Scientist: The target is BolA-like protein 2, from Laurasiatheria: MELSAEYLREKLQRDLEAEHVEVEDTTPNRCASSFRVLVVSAKFEGKPLLQRHRLVNTCLAEELLHIHAFEQKTLTPEQWAREQQK

The starting antibody Fv, numbered sequentially along each chain, is: VH: QVQLVQSGAEVKKPGASVKVSCKASGYDLTYAVIHWVRQAPGQGLEWMGRIQYKDGDAKYAPRLQDRVTMTRDTSTSTVYMELSSLRSEDTAVYYCARNSLDHTSYWGQGTTVTVSS VL: DVVMTQSPLSLPVTLGQPASISCKSSQSLLDKFGKNRLNWFQQRPGQSPRRLIYEASNRQSGVPDRFSGSGSGTDFTLKISRVEAEDVGVYYCMQMFFSPYTFGQGTRLEIK

This is the structural model for those sequences.
Amino acid sequence: MELSAEYLREKLQRDLEAEHVEVEDTTPNRCASSFRVLVVSAKFEGKPLLQRHRLVNTCLAEELLHIHAFEQKTLTPEQWAREQQK
Amino acid sequence: QVQLVQSGAEVKKPGASVKVSCKASGYDLTYAVIHWVRQAPGQGLEWMGRIQYKDGDAKYAPRLQDRVTMTRDTSTSTVYMELSSLRSEDTAVYYCARNSLDHTSYWGQGTTVTVSS
Amino acid sequence: DVVMTQSPLSLPVTLGQPASISCKSSQSLLDKFGKNRLNWFQQRPGQSPRRLIYEASNRQSGVPDRFSGSGSGTDFTLKISRVEAEDVGVYYCMQMFFSPYTFGQGTRLEIK
Repeated sequence: MELSAEYLREKLQRDLEAEHVEVEDTTPNRCASSFRVLVVSAKFEGKPLLQRHRLVNTCLAEELLHIHAFEQKTLTPEQWAREQQK
Repeated sequence: QVQLVQSGAEVKKPGASVKVSCKASGYDLTYAVIHWVRQAPGQGLEWMGRIQYKDGDAKYAPRLQDRVTMTRDTSTSTVYMELSSLRSEDTAVYYCARNSLDHTSYWGQGTTVTVSS
Repeated sequence: DVVMTQSPLSLPVTLGQPASISCKSSQSLLDKFGKNRLNWFQQRPGQSPRRLIYEASNRQSGVPDRFSGSGSGTDFTLKISRVEAEDVGVYYCMQMFFSPYTFGQGTRLEIK
């Protein structure tokens, strides 16, 4: 299974209608695939952190079977705009 | 061994369409994003768009989006790029590639498309 | 569209000497994880392009260590420490942060 940061970015962007997605491949040499993601989506509005992470995990349910380590940051567009100003 | 093998050269008249294939061997395309890049004679590289193989979702460069279609056939491990309403400036070598944001990069051998009256 | 500007466009070099190619982006390519989404490609005469460098400074597997990339944000450099005959070709930078993805104009490296 050859997952890539680009595949994950495109899938998250489409499936969560994300206004912005950044993905980092954190896979060390000779280890199973690992990734870190930043997802900005209006679908996160009004949801506590655990629910936002569940939306991502549900979107990537099949892919996560093949990912050893997965870190995520989930922001609403408003939260993203505030972070951009700091 | 990973290879992206493209279909052969094409000669077309203005106004026609061309469909270029890109077939993977030694490589599971399931989670691949395949890009199309073209190069006019003596010119630089131009990104045309990309397709996500698993679900067929495509994005196109705005300059080409009304004339380009990218599709895939999961039964043959093949992606396609179709360019319609051909003009002489579409004469180019067309490449398929997996050029991910990380360390994965593979290119097809290129397909020459010549548009002349 | 993000404009990628390379200099020089033509680069004659004596064998065994260093070469340096500049690439400037009209917008910052630095993401929130601290990665610059800038690639370098080499196209030898008559061949498909191949990627030399990803994330501005990481060499692709199989690329000789005489190739190195540096820079951040908007200013990037590809260096070849000792030019060999096989290095003849055209070099392109490409940003993959903003859609549509865009290439520089290319730098033609020739042995003089």

Colleague: The structures, and every verdict on whether binding rises, falls or holds, are computed rather than measured.

Scientist: What does heavy-chain p.Gln52Leu do in CDR-H2?

Colleague: The modelled interface improves greatly, and this variant becomes the parent sequence. Glutamine lies against target Tyr7, whereas leucine rests on target Glu10, which also gains a hydrogen bond from light-chain Tyr101. Leucine may suit the nonpolar stem of that glutamate while leaving its charged tip available.

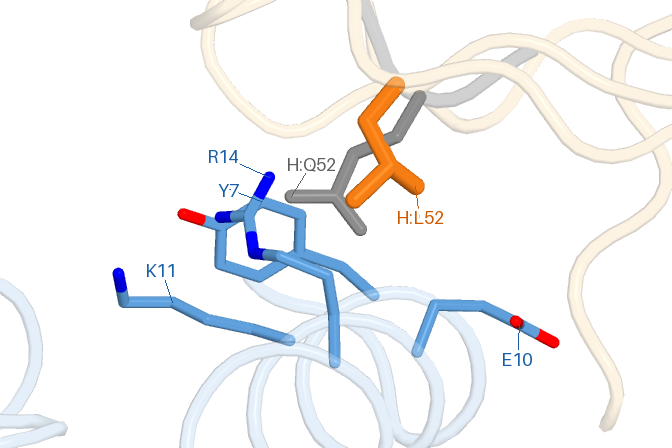
Heavy-chain p.Gln52Leu, with the old side chain gray, the new one orange, and target Tyr7, Glu10, Lys11 and Arg14 blue. These views use one predicted model apiece and draw its polar contacts as dashes; the text goes by what most predictions agree on, which may be fewer bonds.

Scientist: And heavy-chain p.Ser100Gln, in CDR-H3?

Colleague: Predicted binding is about the same, so serine stays. It only grazes target Ser4 and Glu6. The longer glutamine hydrogen-bonds to target Glu2, with no evident benefit.

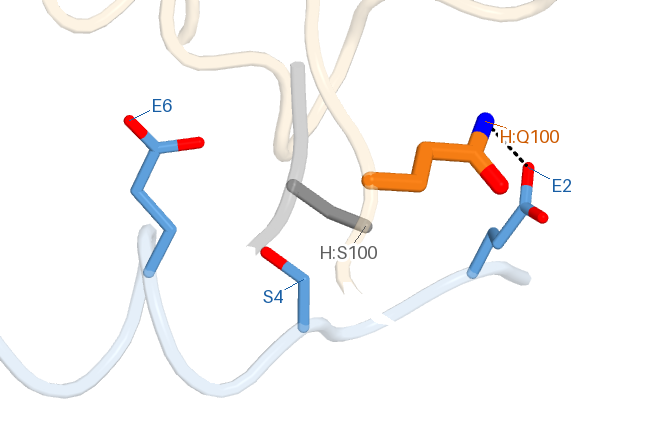
Heavy-chain p.Ser100Gln beside target Glu2, Ser4 and Glu6.

Scientist: What about light-chain p.Asp31Ser in CDR-L1 with p.Met96Asp in CDR-L3?

Colleague: This variant is more likely to bind, by the model, and both substitutions carry forward. Serine removes a negative charge beside target Glu22, plausibly easing repulsion, while position 96 keeps its backbone hydrogen bond to target Arg9. Elsewhere, light-chain Arg37 loses its bond to the target Val23 backbone and now sits near Arg9, and heavy-chain Leu101 leaves target Glu6. Neither substitution can be credited alone.

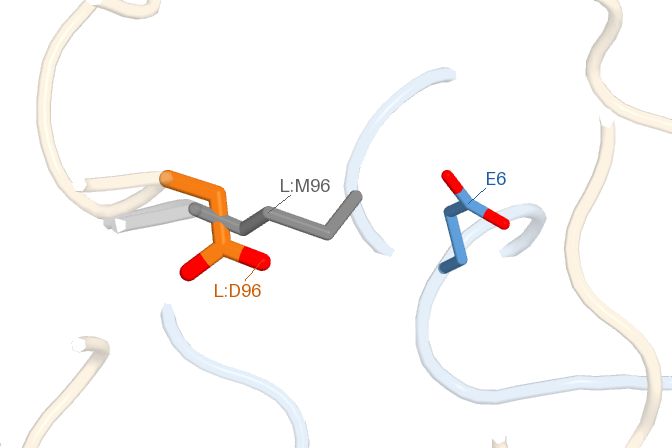
Light-chain p.Met96Asp with target Glu6.

Scientist: How do heavy-chain p.Leu52Tyr and, in CDR-H3, p.Arg98Ser fare together?

Colleague: The modelled interface deteriorates sharply, and the parent sequence stands. There, Leu52 touches target Glu10 and Arg98 brushes target Glu2. The variant cannot be placed reliably on the target, so contacts cannot tell us which substitution is responsible.

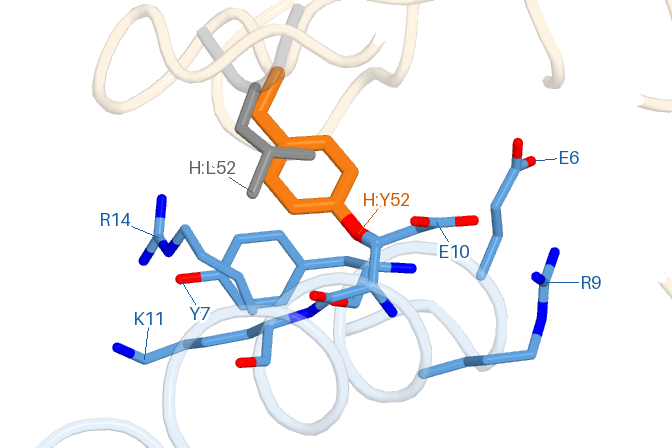
Heavy-chain p.Leu52Tyr amid target residues including Tyr7, Glu10 and Arg14.

Scientist: Suppose we combine heavy-chain p.Arg50Tyr and p.Asp55Trp in CDR-H2?

Colleague: Binding becomes less likely, by the model, so neither is kept. Arg50's salt bridge to target Glu10 gives way to a tyrosine hydrogen bond. Position 55 trades its salt bridge to target Arg14 for a hydrogen bond to target Tyr7 and contact with Lys11. Heavy-chain Lys59 also loses its links to target Glu10 and Gln13. The lost charge pairing probably outweighs the new contacts.

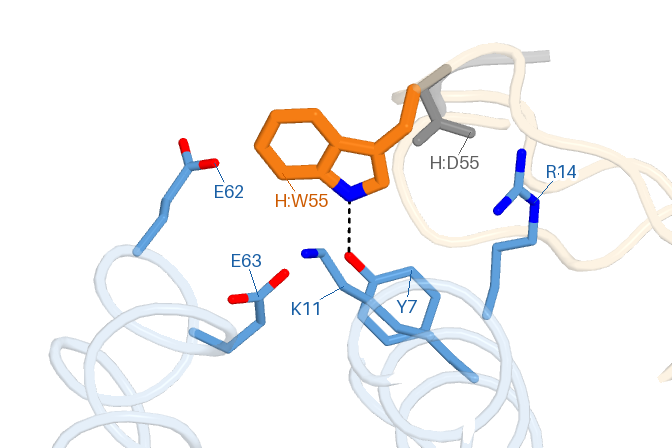
Heavy-chain p.Asp55Trp with target Tyr7, Lys11, Arg14, Glu62 and Glu63.

Scientist: What happens with heavy-chain p.Asp55Ser alone?

Colleague: The modelled interface holds steady, and aspartate remains. A hydrogen bond to target Arg14 replaces the salt bridge, suggesting that a small polar partner is enough here.

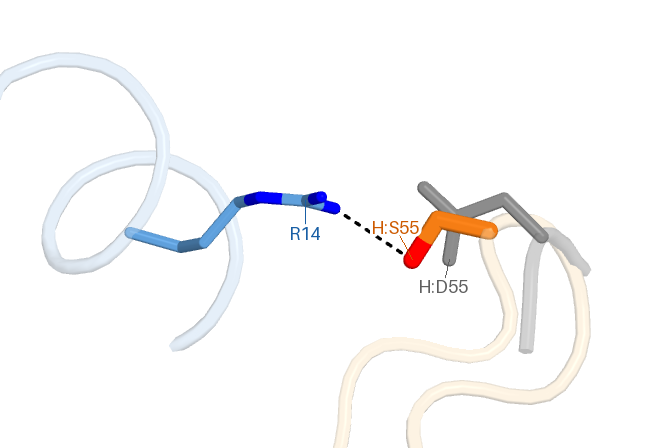
Heavy-chain p.Asp55Ser beside target Arg14.

Scientist: And light-chain p.Arg37Glu, in CDR-L1?

Colleague: By the model, it is far less likely to bind, so arginine stays. Arg37 lies near the similarly charged target Arg9, which makes reversing the charge look attractive, yet the variant has no dependable binding arrangement. The contacts do not explain this. Arginine may support the loop or balance nearby acidic groups.

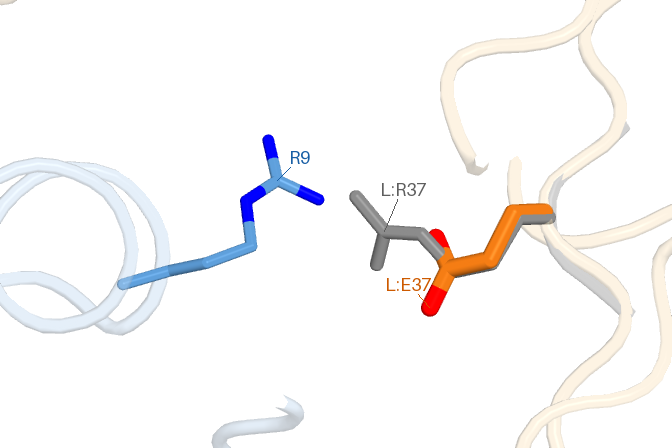
Light-chain p.Arg37Glu laid onto the parent sequence's pose, near target Arg9.

Scientist: Does heavy-chain p.Leu101Ile change anything in CDR-H3?

Colleague: Predicted binding is essentially unchanged, and the parent sequence stands. Both side chains lie against target Glu2 and Ser4, as seems reasonable for hydrophobic isomers.

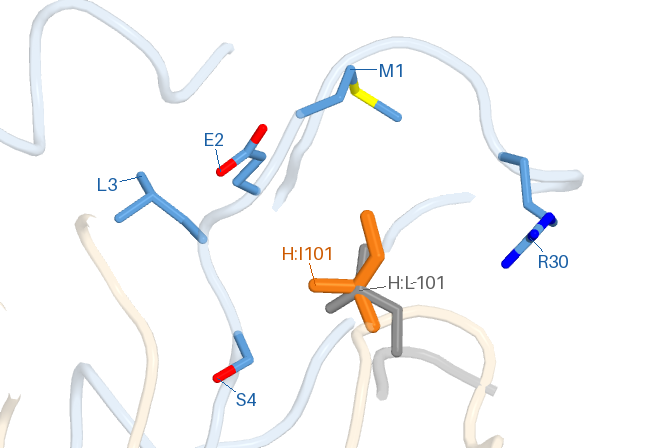
Heavy-chain p.Leu101Ile with target Met1 through Ser4, and Arg30.

Scientist: What comes of light-chain p.Lys32Tyr in CDR-L1?

Colleague: The modelled interface improves, and tyrosine joins the parent sequence. The backbone hydrogen bond to target Glu22 persists, as do contacts with target Leu38 and Trp80, but the residue now leans on target Lys73 in place of Glu22. An aromatic ring probably covers this partly hydrophobic patch better, and brings no positive charge near Lys73.

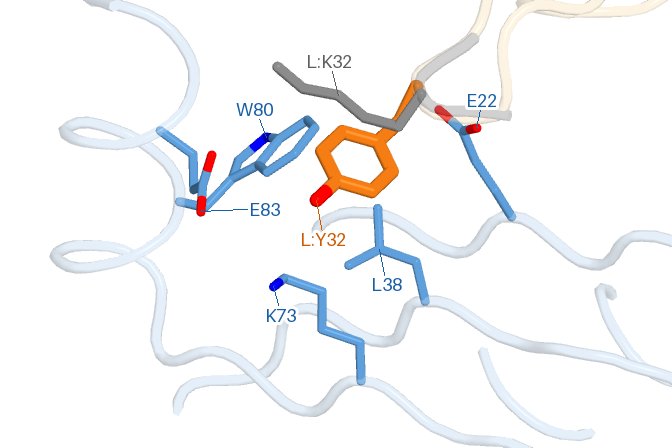
Light-chain p.Lys32Tyr with target Glu22, Leu38, Lys73, Trp80 and Glu83.

Scientist: How about heavy-chain p.Asp28Ile, in CDR-H1?

Colleague: It is about as likely to bind, by the model, and is not adopted. Aspartate has no lasting contact with the target, and isoleucine merely skims target Glu2, while heavy-chain Tyr31 loses touch with target Met1. The position seems peripheral.

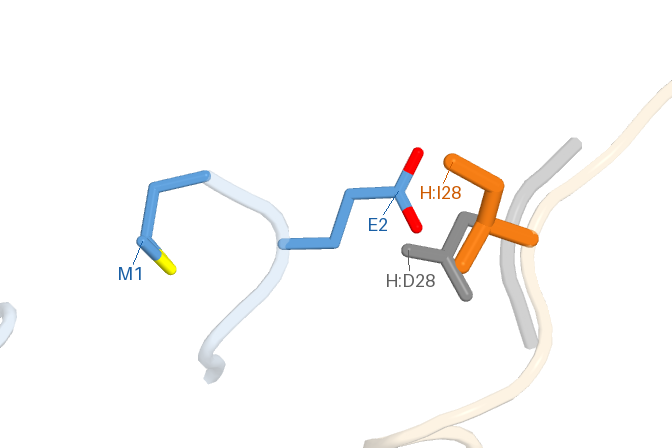
Heavy-chain p.Asp28Ile near target Met1 and Glu2.

Scientist: And heavy-chain p.Leu101Lys?

Colleague: The model makes this variant more likely to bind, so it becomes the parent sequence. Leucine, in this comparison, touches target Glu6. Lysine forms a salt bridge with target Asp25 and lies along target Glu2, hydrogen-bonding to it through its own backbone. Heavy-chain Asn99 gains a hydrogen bond to Glu6, and heavy-chain Asp102 no longer sits close to Asp25. A positive charge appears to suit this acidic region.

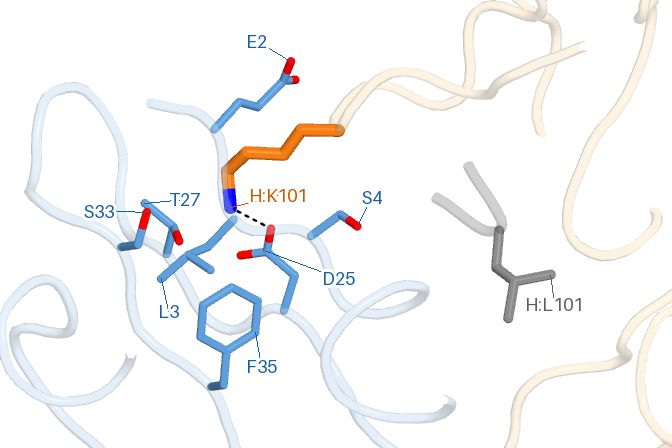
Heavy-chain p.Leu101Lys, with the old binder laid onto the new pose, near target Glu2, Ser4, Asp25 and Thr27.

Scientist: What does heavy-chain p.Arg50Phe do?

Colleague: The modelled interface deteriorates, and arginine is retained. Phenylalanine still touches target Glu10 but cannot form the salt bridge, and a new hydrogen bond from heavy-chain Lys101 to target Ser33 apparently does not compensate. This suggests the charge matters, consistent with the Tyr50 variant.

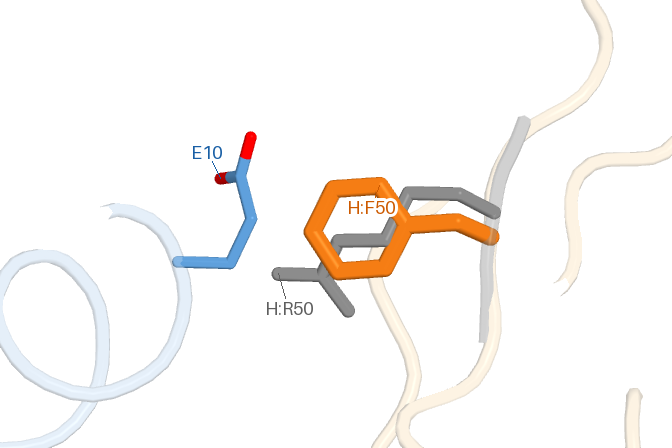
Heavy-chain p.Arg50Phe beside target Glu10.

Scientist: What about light-chain p.Tyr32Leu together with p.Phe97Ile in CDR-L3?

Colleague: Binding is much less likely, by the model, and both are dropped. Leu32 keeps its contacts with target Glu22, Leu38 and Trp80 but loses Lys73. Ile97 still meets target His20 and gains a backbone hydrogen bond to target Arg9, but loses Glu22. Light-chain Ser31 and Phe33 also lose their hydrogen bonds to Glu22. The rings may help seat these loops on the target's strands, though their separate contributions are unresolved.

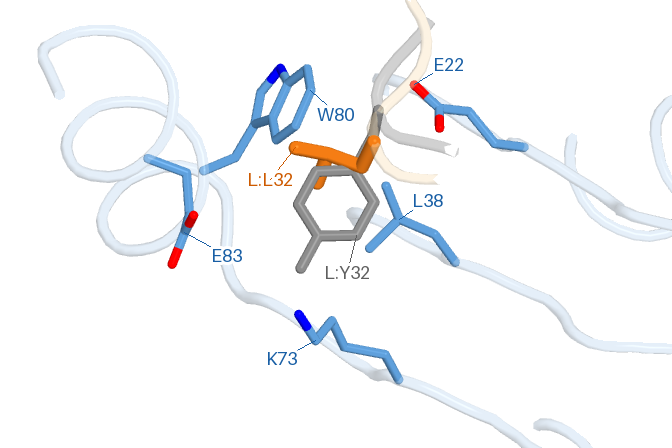
Light-chain p.Tyr32Leu with target Glu22, Leu38, Lys73 and Trp80.

Scientist: And light-chain p.Tyr32Phe?

Colleague: The modelled interface is comparable, so tyrosine stays. Phenylalanine preserves the same contacts and adds target Glu83, which suggests that tyrosine's hydroxyl is dispensable.

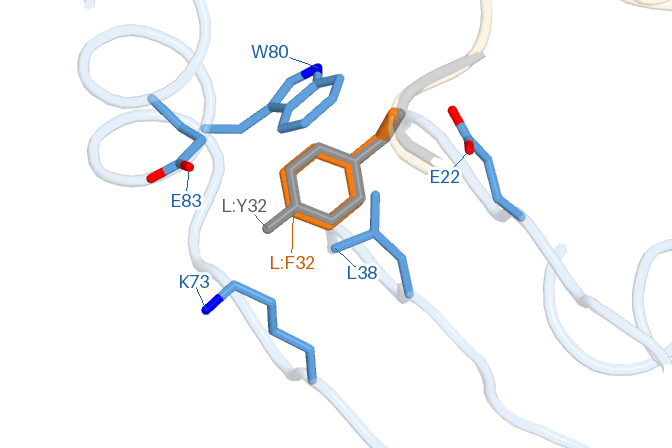
Light-chain p.Tyr32Phe with target Leu38, Lys73, Trp80 and Glu83.

Scientist: How does heavy-chain p.Val33Leu fare in CDR-H1?

Colleague: Predicted binding stays level, and valine remains. Both residues touch target Glu6 and Tyr7, and leucine also reaches Glu10. Heavy-chain Tyr31 and Lys101 gain hydrogen bonds to target Glu62 and Thr27, respectively, but the added contacts bring no clear advantage.

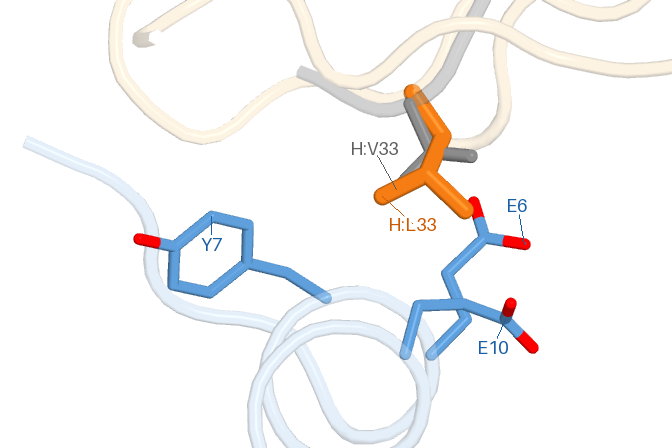
Heavy-chain p.Val33Leu with target Glu6, Tyr7 and Glu10.

Scientist: Which variant ranks highest overall?

Colleague: The one carrying heavy-chain p.Gln52Leu and p.Leu101Lys with light-chain p.Asp31Ser, p.Lys32Tyr and p.Met96Asp. By the model, it is far more likely to bind than the starting Fv, and its interface is predicted with confidence. Its sequence is: VH: QVQLVQSGAEVKKPGASVKVSCKASGYDLTYAVIHWVRQAPGQGLEWMGRILYKDGDAKYAPRLQDRVTMTRDTSTSTVYMELSSLRSEDTAVYYCARNSKDHTSYWGQGTTVTVSS VL: DVVMTQSPLSLPVTLGQPASISCKSSQSLLSYFGKNRLNWFQQRPGQSPRRLIYEASNRQSGVPDRFSGSGSGTDFTLKISRVEAEDVGVYYCMQDFFSPYTFGQGTRLEIK

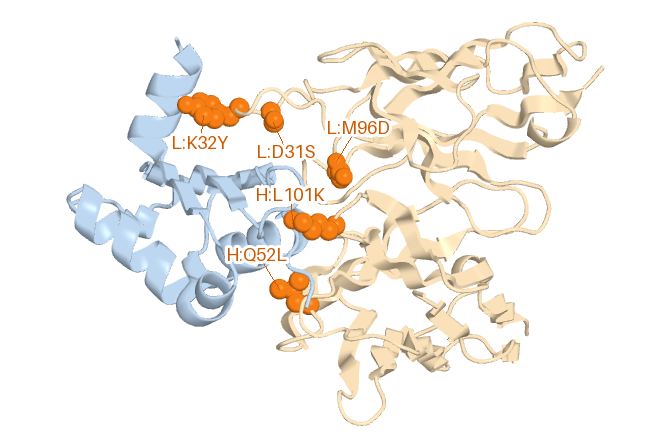
The whole final complex, with the target pale blue, the binder pale orange and side chains that differ from the start as orange spheres.

Scientist: So what does this target want from a binder?

Colleague: The predictions favor positive side chains facing its acidic residues, most clearly heavy-chain Arg50 at target Glu10 and heavy-chain Lys101 at target Asp25. Heavy-chain Lys54, Lys59 and Arg98 form further salt bridges. They also favor leucine at heavy-chain 52, against the helix bearing Glu10, and an aromatic ring at light-chain 32, against target Leu38, Lys73 and Trp80. Heavy-chain Tyr31 and light-chain Phe33 and Phe97 supply more aromatic contact, though none is varied alone. Light-chain Ser31, neutral beside target Glu22, is supported only together with Asp96.

The predictions argue against an aromatic residue at heavy-chain 50, a charge reversal at light-chain 37, removing the rings at light-chain 32 and 97 together, and pairing heavy-chain Tyr52 with Ser98. Heavy-chain 28, 33, 55 and 100 tolerate the single substitutions tried, but extra contact there does not by itself raise predicted binding.